# Mutating a minibinder against a bacterial sterol-binding protein

The target is a bacterial sterol-binding protein.

Target sequence: MLGAFEPGGEKAQKGNGGDGLTVKTVFDRLPEAFQADRAAGVDVVFQFHISGPDGGSWYATVKEGSCSVTRGTHESPTSTIKMADADFVKLIKGELNAMKAFTTGKLMVEGDLMKSQLVEKLFKF

Starting binder sequence: SLREVIRQIRDLARFIRRAVRFAIREFLEAVANGEEEGENGTPEEEFIRAIRRLPRPFIRQVRYVLRQNGLGYLLQ

Predicted complex (target, then binder):
Amino acid sequence: MLGAFEPGGEKAQKGNGGDGLTVKTVFDRLPEAFQADRAAGVDVVFQFHISGPDGGSWYATVKEGSCSVTRGTHESPTSTIKMADADFVKLIKGELNAMKAFTTGKLMVEGDLMKSQLVEKLFKF
Amino acid sequence: SLREVIRQIRDLARFIRRAVRFAIREFLEAVANGEEEGENGTPEEEFIRAIRRLPRPFIRQVRYVLRQNGLGYLLQ
Repeated sequence: MLGAFEPGGEKAQKGNGGDGLTVKTVFDRLPEAFQADRAAGVDVVFQFHISGPDGGSWYATVKEGSCSVTRGTHESPTSTIKMADADFVKLIKGELNAMKAFTTGKLMVEGDLMKSQLVEKLFKF
Repeated sequence: SLREVIRQIRDLARFIRRAVRFAIREFLEAVANGEEEGENGTPEEEFIRAIRRLPRPFIRQVRYVLRQNGLGYLLQ
């Protein structure tokens, strides 16, 4: 019997952190979380730099009521948001309060701080 | 334009006040719950670190909020 070969040890799911969310899956789903009806007149680029072994860099372009997400670094983002991979997933899951993350240094923002607050308005998970 | 810059400064000041009030609430709740030295130090140490992350040009606003909450001694 192959049970001894893999006795329930295969939980090899990419980036599992409780309910299956990973940094990559968040960015893969970000356009689906976008709320176009709250984006009137919004023209921004949010750069994300997520540190840690499951991290990476993505930027979200919000313009003309639509959102696209690209892996990499934008030349001139409106705001740059930096977090560790685990903290980012907790933030998305609602397990970490955004203001608490900001005041404790787990969420760092460069560039336009006020426009970075639009992320919470524009995206619903 | 100058009007837009003034609006941005006012909005930033309002955000800074909200962040300070949040940090004060977290500090007072930690004290009320009897929390002592944790993984990140004492509640007072954590609070001071949070305040020091705020932009320095808003020191007057920070002092105002601290004084309104009886915490002016923390940022002399």

All structures and outcomes here are computed rather than measured, with each mutant judged by how its predicted interface scores against that of the running best.

## 1. F22H and L54A

This double mutant scores below the starting design. It puts a smaller, more polar ring in place of Phe22 on the binder's first helix and trims Leu54 on the second to a methyl group. Losing hydrophobic surface may be the cost, but neither design has a reliable predicted position on the target, so there are no contacts to compare.

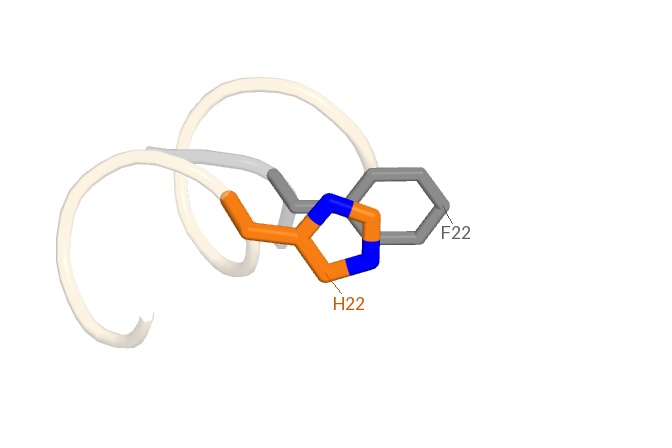
F22H with the old binder laid onto the new pose, the old side chain gray and the new one orange; target residues, blue in the close-ups, are too distant to appear here. In every panel, a dashed line is a polar contact in that particular model; the text goes by what most predictions agree on, which may be fewer bonds.

## 2. R18H and F22Y

Together, these helix 1 mutations score below the starting design. Histidine removes most of the positive charge at binder position 18, and tyrosine adds a hydroxyl to the ring at 22. The binder's placement remains uncertain, and neither mutation can be singled out.

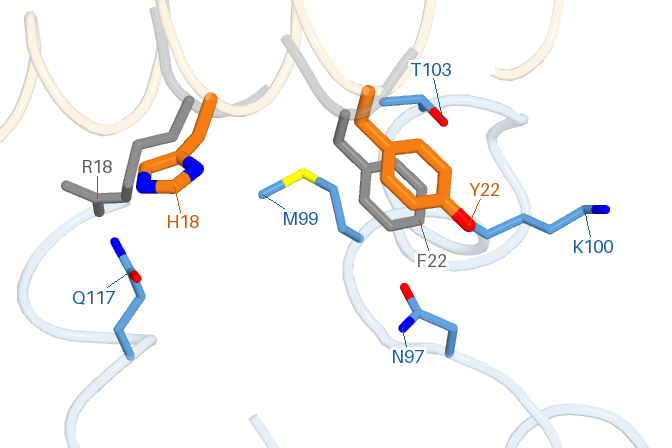
R18H and F22Y, shown with target Asn97, Met99, Lys100, Thr103 and Gln117.

## 3. F22Y

On its own, F22Y also scores below the starting design, so the hydroxyl is unfavorable even with the binder's Arg18 intact. The position may prefer a plain phenyl ring, although there is no trustworthy pose to show why.

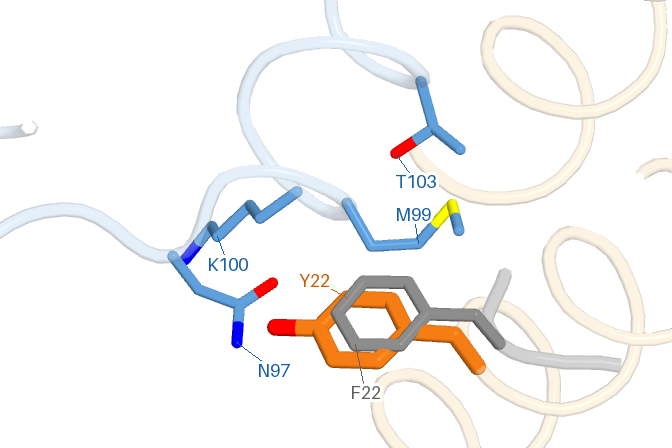
F22Y beside target Asn97, Met99, Lys100 and Thr103.

## 4. A19M and R53Q

The mutant carrying A19M and R53Q scores below the starting design. Helix 1 gains a long, flexible side chain where it had a methyl, and helix 2 loses a positive charge. With the docking still unresolved, I cannot tell whether bulk or charge matters more.

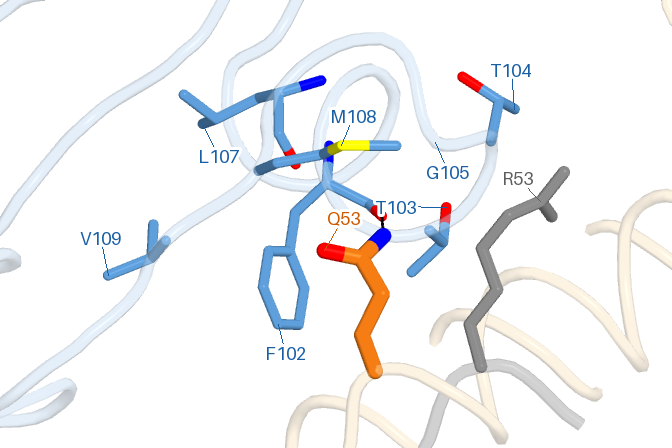
R53Q near target Phe102 through Gly105 and Leu107 through Val109.

## 5. F22I

Isoleucine at binder position 22 scores below the original phenylalanine, again without a dependable pose. It keeps this site on helix 1 hydrophobic, but it has no flat ring and its β-branch is less comfortable in a helix. Hydrophobicity alone appears to be insufficient.

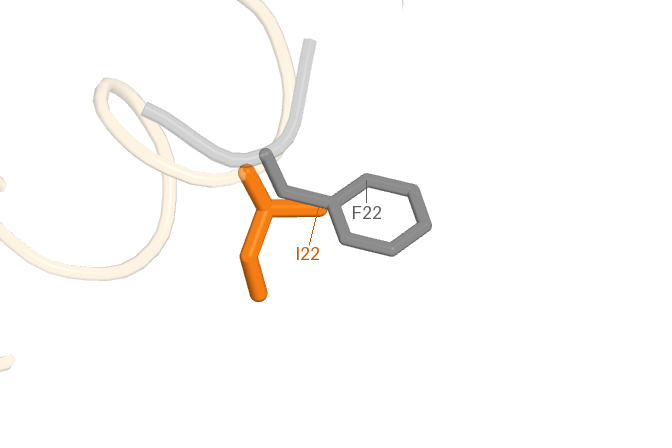
F22I with the old binder laid onto the new pose and no target residue near enough to draw.

## 6. E26G and R53E

This pair scores below the starting design. Glycine removes a carboxylate from helix 1 and tends to loosen helices, while R53E reverses a charge on helix 2. Either could hurt, and the predicted complex is too uncertain to separate them.

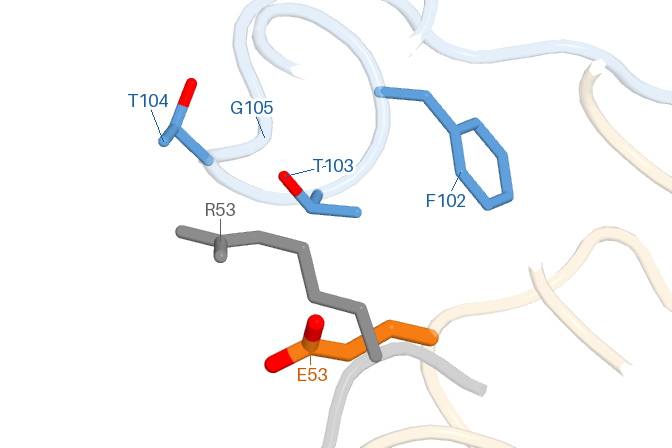
R53E alongside target Phe102, Thr103, Thr104 and Gly105.

## 7. F22L

F22L scores below the starting design, which remains the running best. Leucine suits a helix well, so poor helix propensity cannot explain all the losses at binder position 22. No reliable contacts are available, but tyrosine, isoleucine and leucine together suggest a preference for the shape and nonpolar character of phenylalanine.

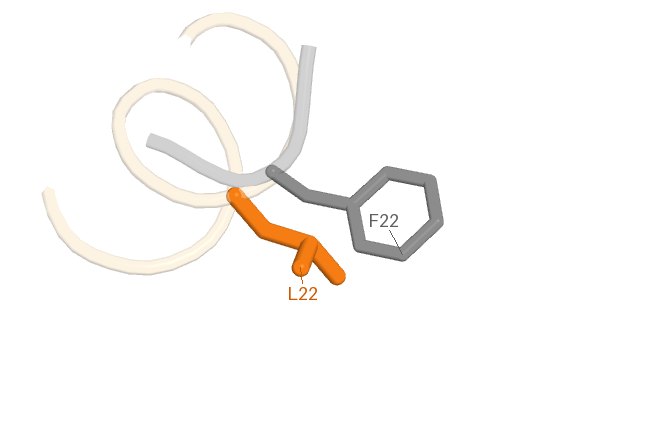
F22L with the old binder superposed on the new pose and no target residue within drawing range.

## 8. I16Y

I16Y scores far above the starting design and becomes the running best. The binder now takes up a well-defined predicted position, with Tyr16 on helix 1 lying against target Phe102 and Leu113. A ring reaches farther than isoleucine and offers a broad face to these hydrophobic side chains, which plausibly anchors the helix. Tyr16 is carried forward.

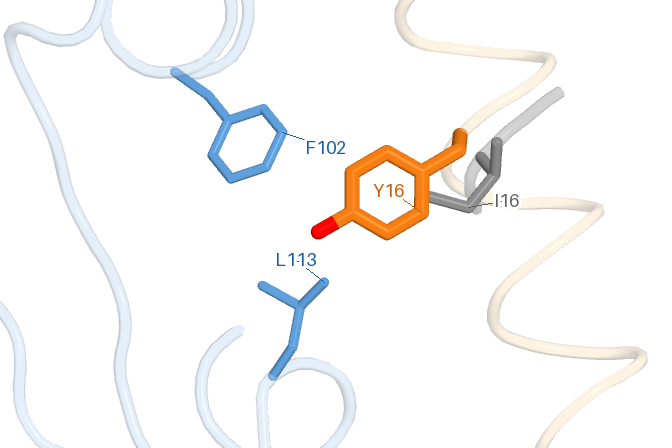
I16Y with target Phe102 and Leu113.

## 9. Y16N and E26D

Combining Y16N and E26D on helix 1 gives a mutant that scores far below the running best, and the defined pose is lost. Asparagine is small and polar, a poor substitute for the ring that meets target Phe102 and Leu113. Binder Glu26 forms a salt bridge with target Lys100, and aspartate keeps the charge but is a methylene shorter. I suspect the missing ring, though the shorter reach may also contribute.

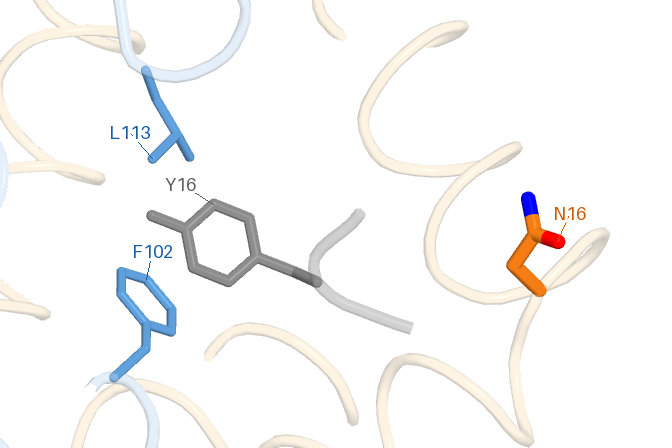
Y16N laid onto the earlier design's pose, with target Phe102 and Leu113.

## 10. L12E and F22V

With L12E and F22V, the binder scores far below the running best and no longer docks convincingly. Before mutation, its Leu12 touches target Met114, and its Phe22, farther along helix 1, rests against target Asn97, Met99 and Lys100. Glutamate would bring a charge to a nonpolar contact, and valine would cover much less surface than the ring. Either could account for the drop.

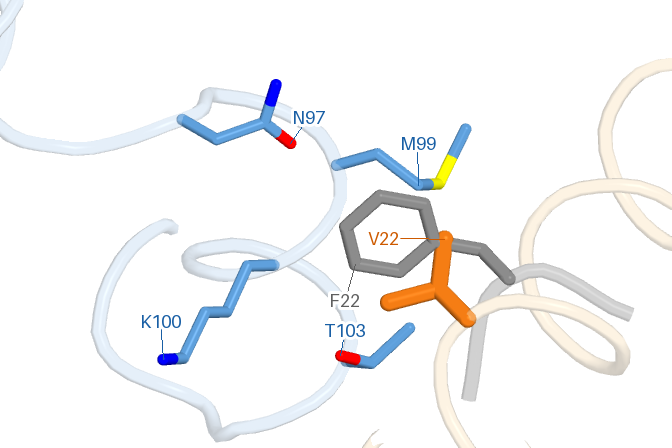
F22V near target Asn97, Met99, Lys100 and Thr103.

## 11. V20A

V20A scores far below the running best. Neither valine nor alanine at this helix 1 position makes a consistent contact with the target, yet the interface shifts. Binder Leu54 loses its contact with target Phe102, while binder Glu39 gains a salt bridge to target Lys106 and binder Glu46 comes against target Thr104.

My reading is that Val20 helps hold the binder's helices in the arrangement that presents Leu54 to the target. Whatever the mechanism, the added contacts do not make up for the mutation.

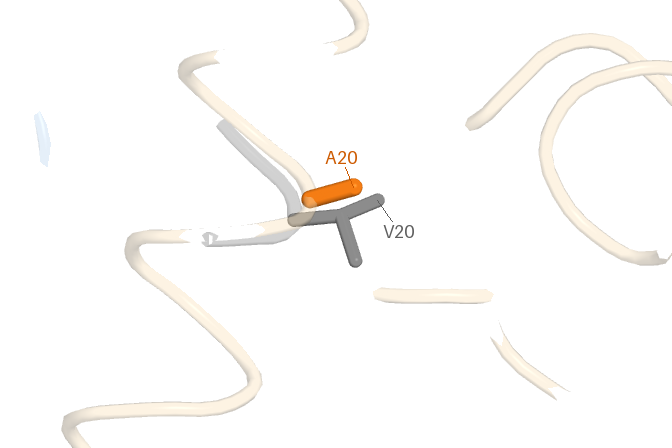
V20A, with no target residue close enough to be drawn.

## 12. E26Y and Y64F

This mutant scores far below the running best, and its placement becomes uncertain. E26Y removes the helix 1 carboxylate that pairs with target Lys100. Y64F takes the hydroxyl from a helix 2 ring that lies against the target loop at Gly111 and Asp112, where a polar tip may be welcome. The first is the more drastic change chemically, but the pair does not reveal each one's share.

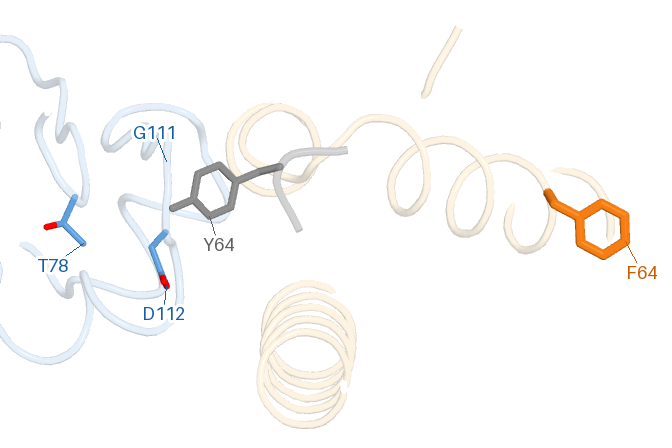
Y64F placed on the earlier design's pose, with target Thr78, Gly111 and Asp112.

## 13. E26R

Reversing the charge with E26R leaves the binder scoring far below the running best, with no settled pose. Where glutamate makes a salt bridge to target Lys100, arginine would face it with another positive charge. Since this mutation comes alone, it is the clearest evidence that binder position 26 matters, probably through charge complementarity.

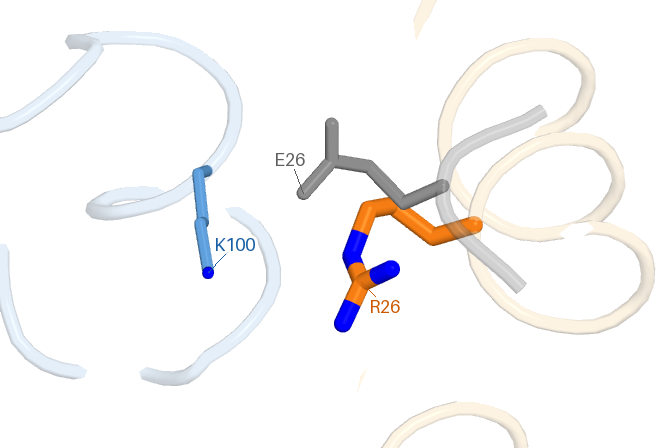
E26R with target Lys100.

## 14. F22M

F22M scores far below the running best and loses the defined binding mode. Methionine is hydrophobic and fairly large, but it is flexible and lacks the flat face that binder Phe22 presents to target Asn97, Met99 and Lys100. As the earlier substitutions suggest, the site seems to want a rigid, unsubstituted phenyl ring.

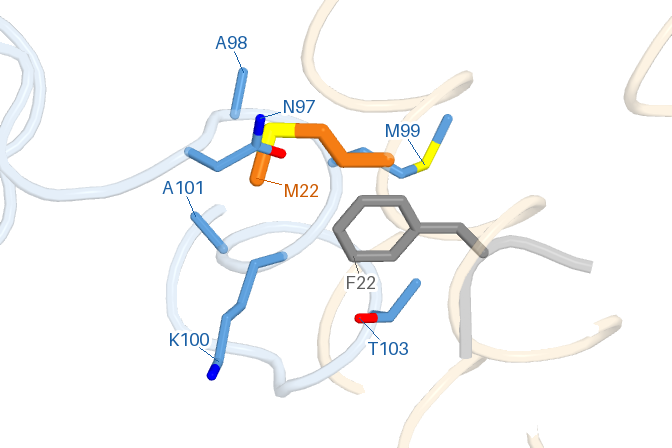
F22M overlaid on the earlier design's pose, with target Asn97 through Ala101 and Thr103.

## 15. D11I and R53Q

The D11I and R53Q mutant scores far below the running best and cannot be placed reliably. Binder Asp11 on helix 1 only grazes target Met114, whereas Arg53 on helix 2 lies along target Thr104 and Gly105 and hydrogen-bonds to the Thr104 backbone. Glutamine can donate a hydrogen bond too, but may be too short here. R53Q is the likelier cause on contacts alone, although both here and in mutant 4 it comes with another mutation.

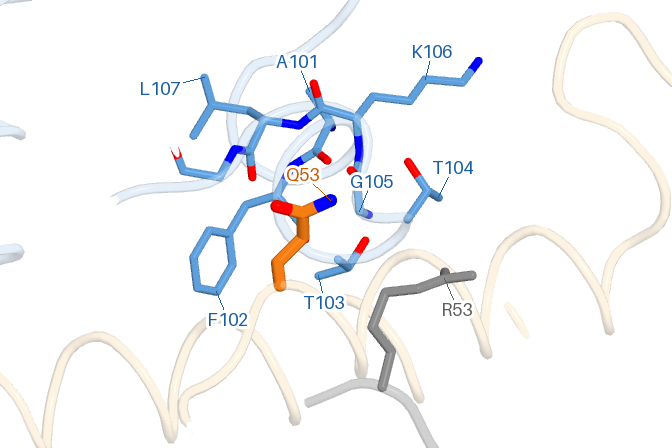
R53Q laid onto the earlier design's pose, with target Ala101 through Met108.

## 16. F15S and F22M

Mutating both of these helix 1 phenylalanines gives a design that scores far below the running best, without a clear pose. Binder Phe15 sits among target Met99, Phe102, Leu113 and Gln117, and serine would leave that largely hydrophobic patch uncovered. However, F22M causes a large drop by itself, so the case for Phe15 rests on its contacts.

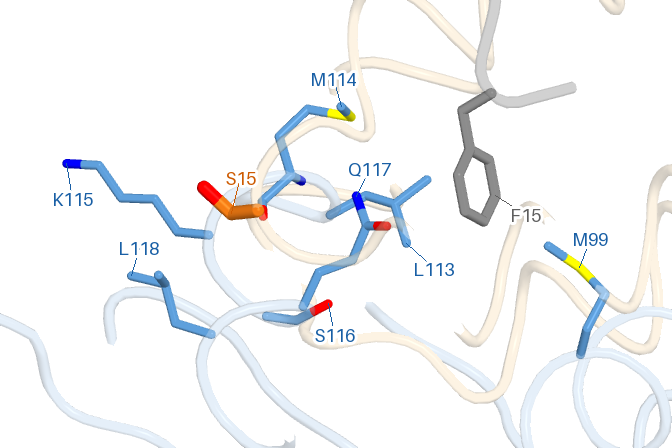
F15S on the earlier design's pose, with target Met99 and Leu113 through Leu118.

## 17. V31L and P57S

This pair scores far above the running best, and both mutations are carried forward. Their own contacts do not explain the gain: binder position 31 on helix 1 has no persistent contact with the target before or after, and position 57 on helix 2 just brushes target Phe102 as either proline or serine.

The changes appear elsewhere. Glu39 in the binder's loop gains salt bridges with target Lys90 and Lys106, while also approaching the like-charged Asp87, and binder Arg53 no longer rests against target Thr104. Leucine favors a helix more than valine does, and serine restores the backbone NH that proline lacks, so the helices and loop may settle differently. Neither mutation can take the credit alone, and the Lys106 bridge is evidently not sufficient, since it also appears with V20A.

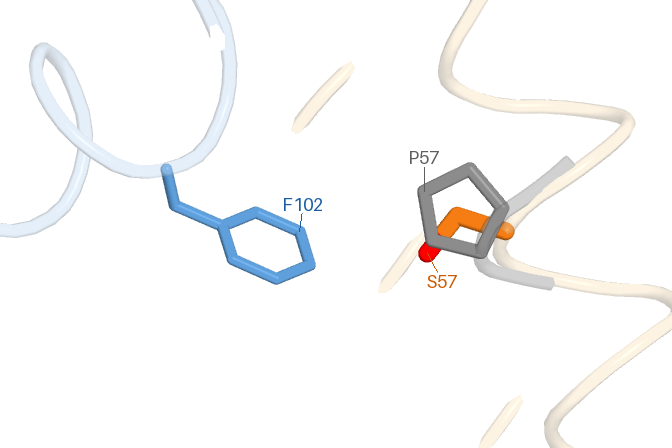
P57S next to target Phe102.

## 18. F22L and L54G

F22L with L54G scores far below the new running best, and the docking becomes uncertain. Leucine replaces the helix 1 ring that covers target Asn97, Met99 and Lys100, a swap already unfavorable in the starting design. Glycine deletes the side chain that meets target Phe102 and Thr103 and may also loosen helix 2. Both losses could contribute.

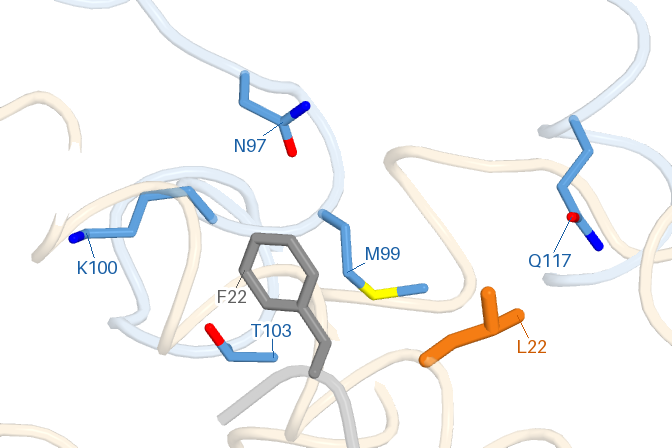
F22L superposed on the earlier design's pose, with target Asn97, Met99, Lys100, Thr103 and Gln117.

## The final design and what the target wants

The best design overall is mutant 17, carrying I16Y, V31L and P57S. It scores far above the starting design, and its interface is predicted with confidence.

Final binder sequence: SLREVIRQIRDLARFYRRAVRFAIREFLEALANGEEEGENGTPEEEFIRAIRRLPRSFIRQVRYVLRQNGLGYLLQ

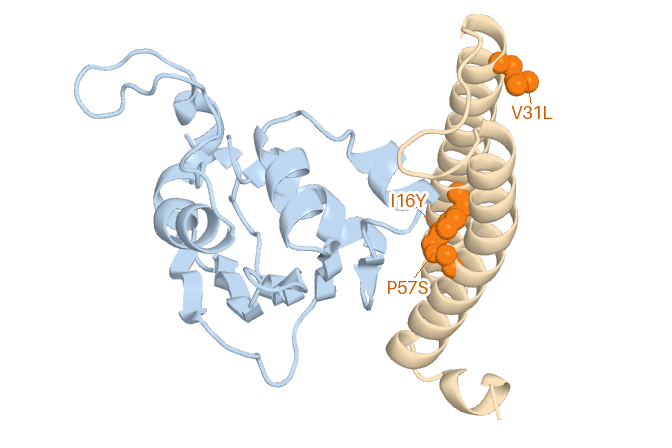
The whole final complex, with the target pale blue, the binder pale orange and the side chains from I16Y, V31L and P57S as orange spheres.

The predictions favor a hydrophobic, aromatic face on helix 1. Binder Phe15 and Tyr16 cover target Phe102 and Leu113, flanked by binder Leu12 against target Leu113 and Met114 and binder Ala19 against target Met99. The best-supported choices are tyrosine at 16, which brings a large gain by itself, and phenylalanine at 22, over target Asn97, Met99 and Lys100, where every replacement tried scores lower.

Helix 2 adds nonpolar contacts, with binder Ala50 on target Thr103 and binder Leu54 on target Phe102 and Thr103. Long polar side chains suit the exposed target backbone: in the final model, binder Arg53 hydrogen-bonds to it at Phe102, and binder Gln61 at Gly111 and Leu113. Binder Tyr64 lies over target Gly111 and Asp112. These roles come from modelled contacts, as none is tested by a single mutation.

Around this core, the predictions favor acidic side chains facing the target's lysines. Binder Glu26 and Glu46 pair with Lys100, and binder Glu39 with Lys90 and Lys106, the last of which also hydrogen-bonds to binder Asn40.

For better predicted binding, avoid a positive charge at binder position 26, replacing the interface rings of helix 1, or making the hydrophobic face smaller or more polar. Keep Val20, and keep Leu31 and Ser57 together: they make little or no contact with the target, but they may position the residues that do.